Fitting a nanobody to a glutathione S-transferase family protein

This site poses a problem of mixed chemistry: its helices and loops set oily side chains beside charged ones and exposed backbone groups. A binder has to cover some of that surface while making up for the water it strips from polar atoms. The target is a glutathione S-transferase family protein from Pseudomonadota, and the binder is a nanobody. All structures and outcomes here come from a structural model, so they are plausible predictions that no measurement has checked.

Target sequence: MNPNRTVPVLKDNGGEALWETGAILRYLADRYGPSSFWPKTPAERAQVDKWAEWAKLNVALLFTGPVFWRVVRTPEADKDPGAIASALRALHANLLIAEEHLQHSTWLSGDSFTLADIQMGHVLYRYFDIDIARPKLPNLRRYYERLMERPAYLAHVAISYEELRGALPG

Starting nanobody: QVQLQESGGGLVQPGGSLRLSCIASGRTSEIDYTGWFRQVPGKERTFVSGILDSGDITYYVNSVKGRFTISRDRAKNTVYLQMNSLKPEDTAVYYCAADSFFGDSVYWGQGTQVTVSS

Numbering runs sequentially along each chain, without an antibody scheme. Every edit is in the binder. Each mutant is made from and compared with the working design, the best one so far.

Q: What does Asp104→Ala do in CDR3?

A: Computed binding goes down. Asp104 hydrogen-bonds to the target's Ser112 and the backbone of its Phe113. Alanine's methyl group can do neither, which may be why the mutant has no reliable placement. Asp104 stays.

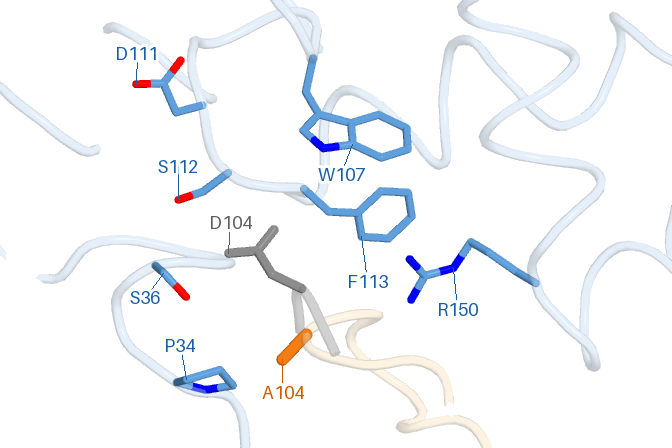
Asp104→Ala near the target's Ser112, Phe113 and Arg150, with the old side chain gray, the new one orange and target residues blue. Throughout, dashed lines are the polar contacts of just the one model drawn; the description keeps to bonds found in a majority of the models.

Q: How does Tyr33→Phe fare in CDR1?

A: It is predicted to be helpful. The ring still rests on the target's Pro151, Ala152 and Ala155, but loses its contact and hydrogen bond with His156. The binder's Phe47 now reaches target Ala158 and Ile159, and its Val61 meets target Glu162. Removing the hydroxyl seems to allow better seating along this helix. This mutant becomes the working design.

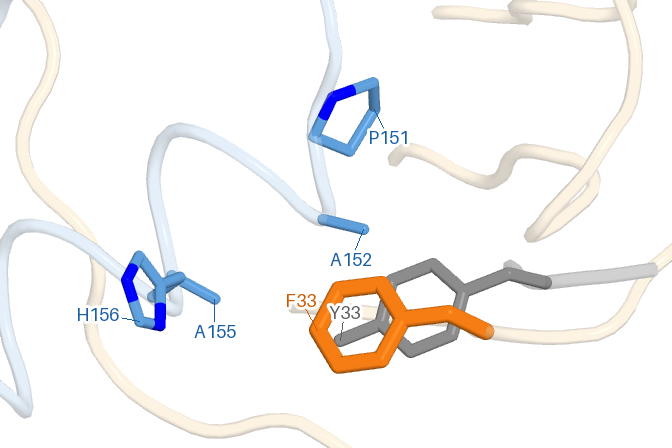
Tyr33→Phe beside the target's Pro151, Ala152, Ala155 and His156.

Q: What follows from Ala97→Ser with Phe101→Tyr, both in CDR3?

A: Computed binding drops sharply, and the model cannot place the mutant with confidence. Ala97 touches the target's Pro151, and Phe101 its Ala152. Each edit brings a hydroxyl to a nonpolar contact, a plausible cost, but their effects cannot be separated. Neither is kept.

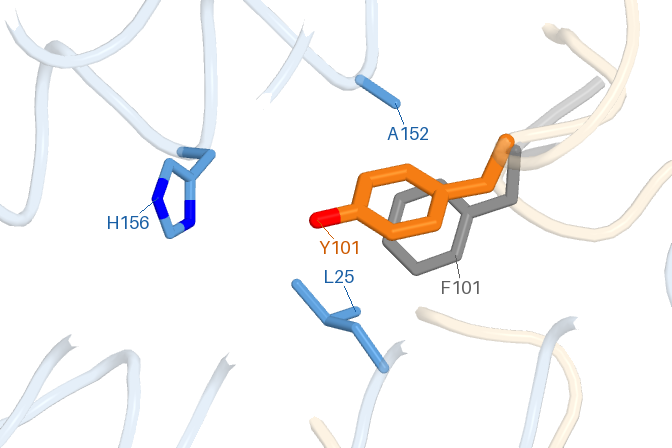
Phe101→Tyr with the target's Leu25, Ala152 and His156.

Q: What about Leu52→Met in CDR2 with Phe102→Ala in CDR3?

A: Computed binding goes up. Neither residue at 52 touches the target consistently. Phe102 lies against the target's Leu25, Leu28, Gly33 and Phe37, whereas Ala102 makes a backbone hydrogen bond to target Ser36. The binder shifts, losing several hydrogen bonds while its Ser54 and Ile57 reach target Tyr32. The new seating may explain the gain, though neither edit can claim it alone. Both enter the working design.

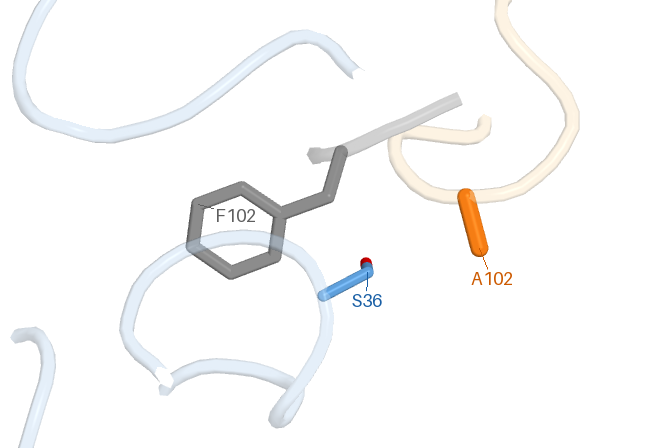
Phe102→Ala near the target's Ser36, with the old binder laid onto the new pose.

Q: How does Val106→Lys in CDR3 turn out?

A: The edit is predicted to be harmful. Valine sits against the target's Arg150 and Pro151. Lysine keeps Pro151 and forms a salt bridge with target Glu149, but leaves Arg150 as the binder shifts. The new charge pair apparently does not repay the disturbed fit. Val106 stays.

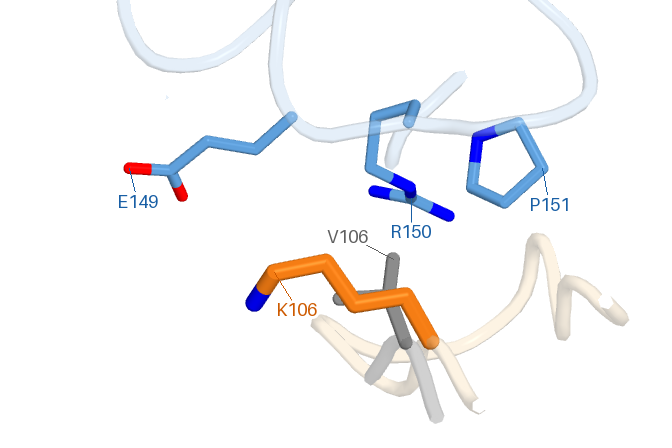
Val106→Lys beside the target's Glu149, Arg150 and Pro151.

Q: What does Ser54→Trp do in CDR2?

A: Computed binding rises greatly. Serine touches only the target's Tyr32, hydrogen-bonding to its backbone. Tryptophan trades that bond for a spread across target Leu28, Ala29, Tyr32, Gly33 and Phe37, much of which the binder's Phe102 once covered. Burying this oily patch under a broad ring probably outweighs the few neighboring contacts lost. Trp54 joins the working design.

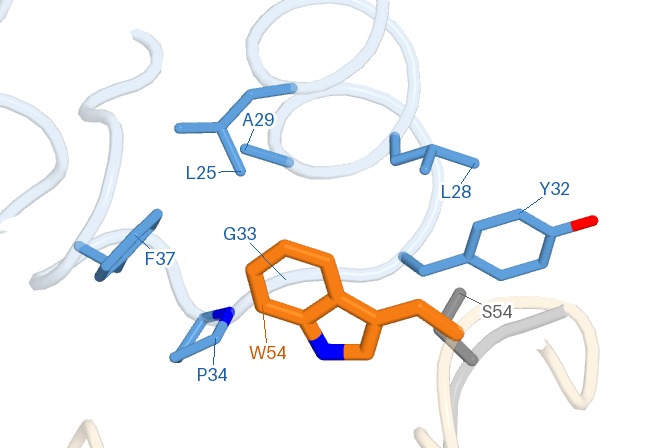
Ser54→Trp among the target's Leu28, Ala29, Tyr32, Gly33 and Phe37, with the old binder laid onto the new pose.

Q: What is the effect of Glu30→Ser in CDR1?

A: It is predicted to be harmless, with no clear gain. Neither side chain has a lasting contact with the target, so the charge seems to matter little. The working design keeps Glu30.

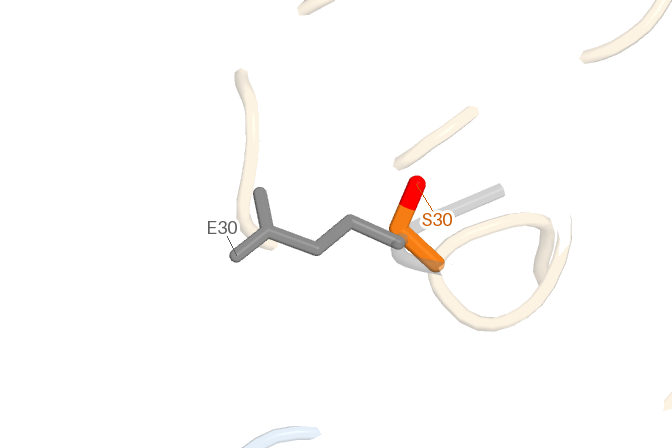
Glu30→Ser, with no target residue close enough to draw.

Q: How do Trp54→Ala in CDR2 and Asp99→Glu in CDR3 fare together?

A: Computed binding falls steeply. Ala54 retains only the target's Tyr32. Glu99 preserves aspartate's salt bridge to target Arg150 and hydrogen bond to the Ala152 backbone, though it no longer packs against Ala152. The uncovered patch is the likelier cause, but this pair cannot settle that. Both edits are dropped.

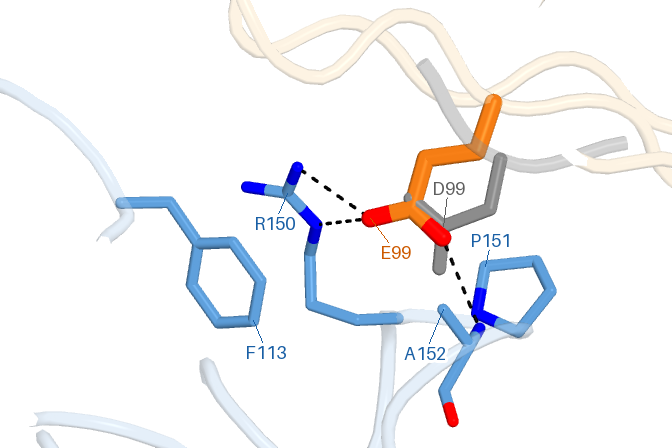
Asp99→Glu with the target's Phe113, Arg150, Pro151 and Ala152.

Q: What happens with Phe101→Asn in CDR3?

A: The prediction is that it is very harmful. Phenylalanine now nestles among the target's Phe37, Phe113 and Ala152. Asparagine keeps only Phe113 and adds a hydrogen bond to target Arg150, while the binder's Ser100 loses its own. A small amide seems a poor filling for this nonpolar space. Phe101 stays.

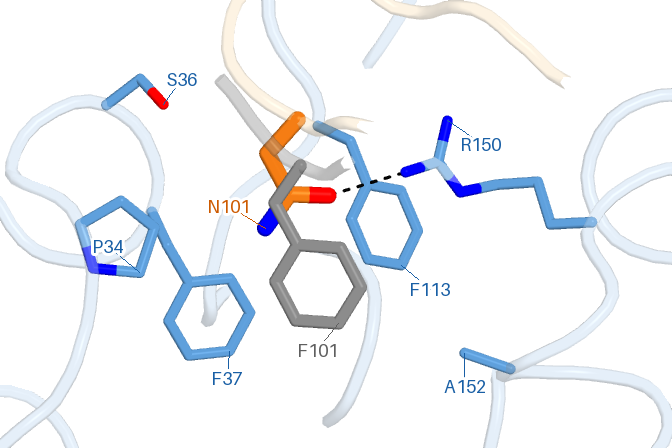
Phe101→Asn among the target's Phe37, Phe113, Arg150 and Ala152.

Q: What comes of Ile57→Leu in CDR2 with Phe101→Trp in CDR3?

A: Together they bring computed binding down. Leu57 only grazes the target's Leu28, on which isoleucine rests, and Trp101 touches the same three residues as phenylalanine. Looser packing at 57 or crowding at 101 could be responsible. Neither is carried forward.

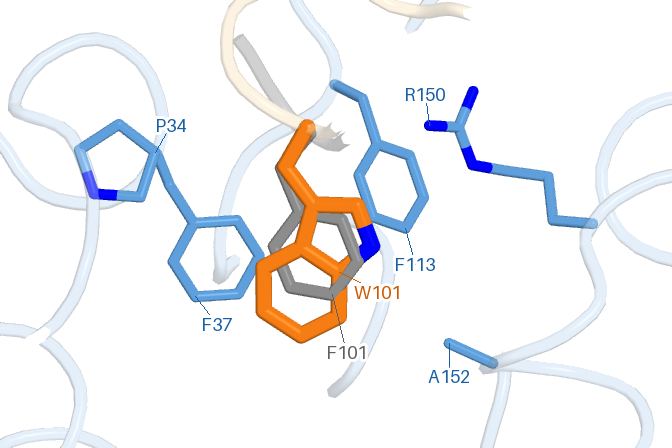
Phe101→Trp among the target's Phe37, Phe113 and Ala152.

Q: How does Ser29→Asp fare in CDR1?

A: Computed binding holds about level. Neither residue engages the target steadily, and although the binder's Ile57 slips off target Leu28, there is no clear net cost. Ser29 remains.

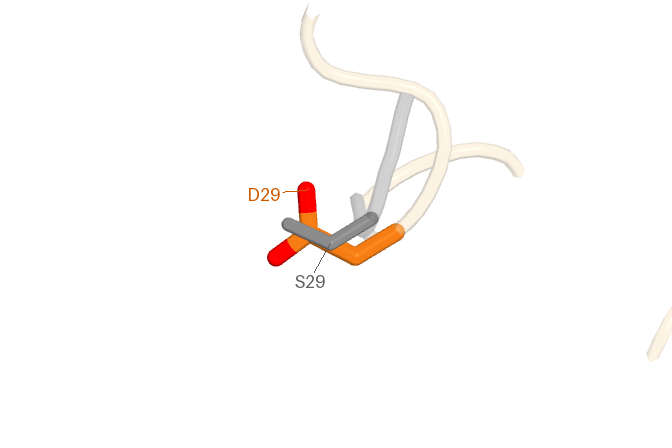
Ser29→Asp, with no target residue near enough to draw.

Q: What does Phe33→Glu do in CDR1?

A: It sends computed binding far down. Of the ring's three target partners, Pro151, Ala152 and Ala155, glutamate keeps only Ala152. The binder's framework also loses target Ala158 and Glu162. A carboxylate is probably costly to bury on this nonpolar helix face. Phe33 stays.

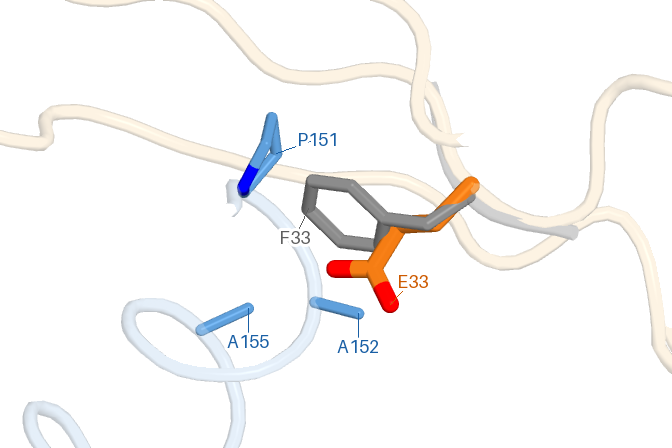
Phe33→Glu beside the target's Pro151, Ala152 and Ala155.

Q: What about Ser100→Trp in CDR3?

A: This edit is predicted to be harmful. Both residues hydrogen-bond to the target's Arg150 through their backbone, and the new ring finds no partner. The contacts do not explain the loss. Ser100 is retained.

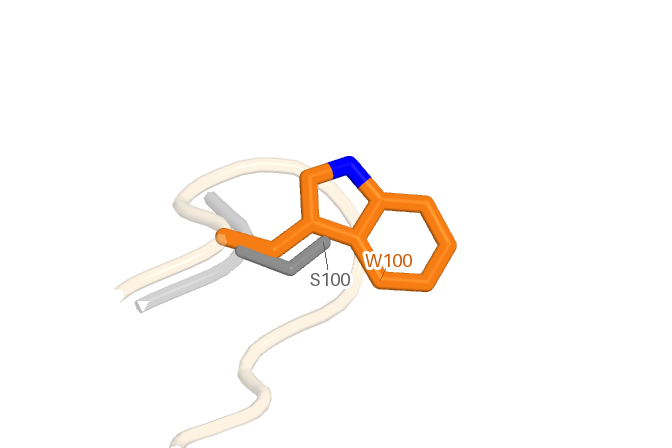
Ser100→Trp, with no target residue close enough to be shown.

Q: How does Asp32→Glu in CDR1 turn out?

A: Computed binding is essentially unchanged. Aspartate just brushes the target's Pro34, and the longer glutamate settles against it. That extra contact seems worth little, and Asp32 stays.

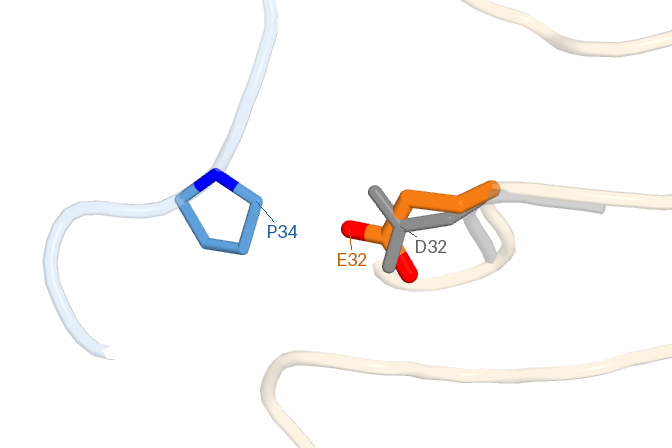
Asp32→Glu beside the target's Pro34.

Q: What happens with Phe33→Tyr in CDR1?

A: A large fall in computed binding follows. Tyrosine regains its hydrogen bond to the target's His156 but leaves Ala155, and the binder's Phe47 and Tyr59 also meet His156. Framework contacts with target Ala158, Ile159 and Glu162 vanish. This largely reverses the changes seen with Tyr33→Phe, suggesting that the hydroxyl holds the binder in a poorer position. Phe33 is kept.

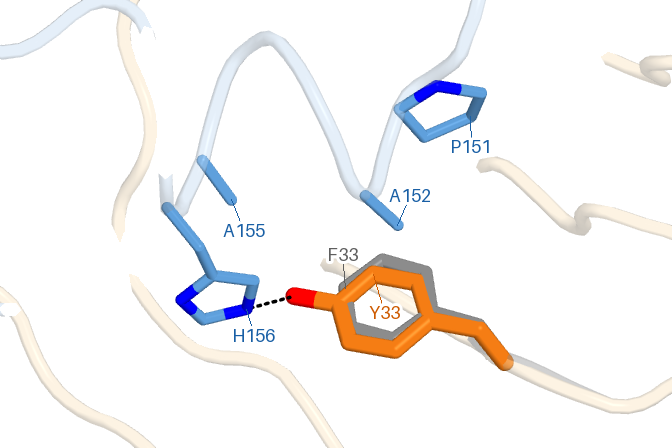
Phe33→Tyr with the target's Pro151, Ala152, Ala155 and His156.

Q: What is the effect of Asp99→Trp in CDR3?

A: It is predicted to be severely harmful, and no dependable pose emerges. Aspartate fits against the target's Arg150, Pro151 and Ala152, pairing with the arginine's charge and the alanine's backbone. A bulky, neutral ring probably cannot fill either role. Asp99 stays.

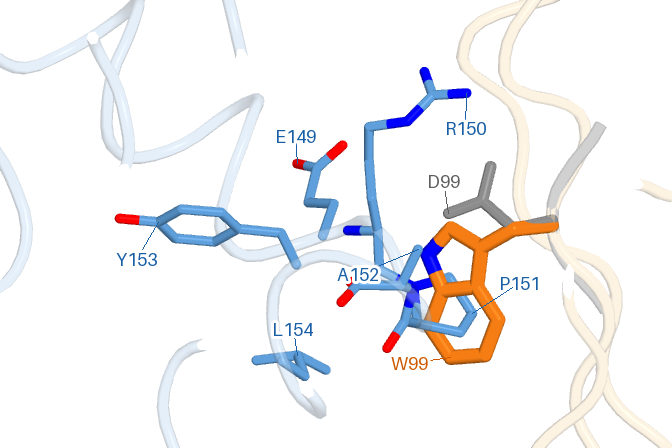
Asp99→Trp near the target's Arg150, Pro151 and Ala152, with the mutant laid onto the earlier design's pose.

Q: How does Trp54→Ala in CDR2 fare on its own?

A: Computed binding goes down a long way. Alanine touches the target's Tyr32 but abandons Leu28, Ala29, Gly33 and Phe37. This edit alone is enough for a large loss, so the earlier pairing says little about Asp99→Glu. Trp54 stays.

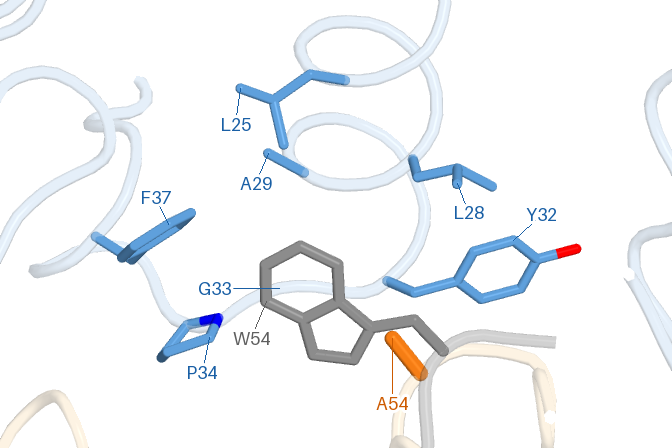
Trp54→Ala among the target's Leu28, Ala29, Tyr32, Gly33 and Phe37.

The best design overall carries Tyr33→Phe, Leu52→Met, Ser54→Trp and Phe102→Ala. Its computed binding is far above the starting nanobody's, and its interface is modelled with confidence.

Final sequence: QVQLQESGGGLVQPGGSLRLSCIASGRTSEIDFTGWFRQVPGKERTFVSGIMDWGDITYYVNSVKGRFTISRDRAKNTVYLQMNSLKPEDTAVYYCAADSFAGDSVYWGQGTQVTVSS

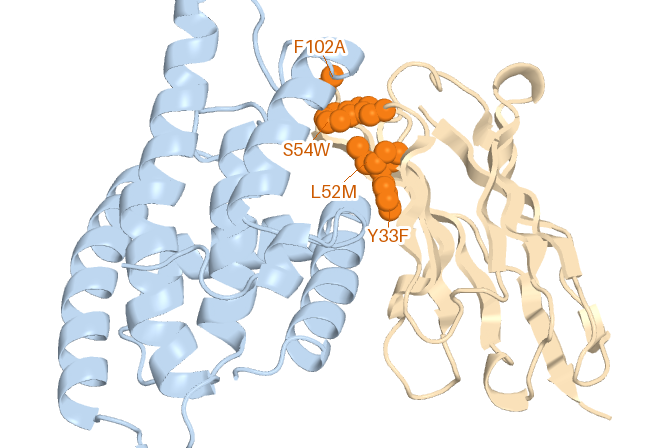
The whole final complex, with the target pale blue, the binder pale orange and the side chains that differ from the start as orange spheres.

For this target, the predictions favor three well-fitted aromatic side chains on the binder. Trp54 covers the target patch around Leu28, Tyr32 and Phe37. Phe33 lies on target Pro151, Ala152 and Ala155, with binder Phe47 packing farther along that helix. Phe101 sits among target Phe37, Phe113 and Ala152. Beside these, the predictions favor acids at binder positions 99 and 104, both of which pair with target Arg150 in the final design, and a compact valine at 106. Binder positions 29, 30 and 32 tolerate the edits tried.

The predictions argue against a hydroxyl or a charge at binder position 33, a small residue at 54, a small polar one at 101, tryptophan at 99 or 100, alanine at 104 and lysine at 106. In these models, a new hydrogen bond or salt bridge is a poor trade when it costs nonpolar packing.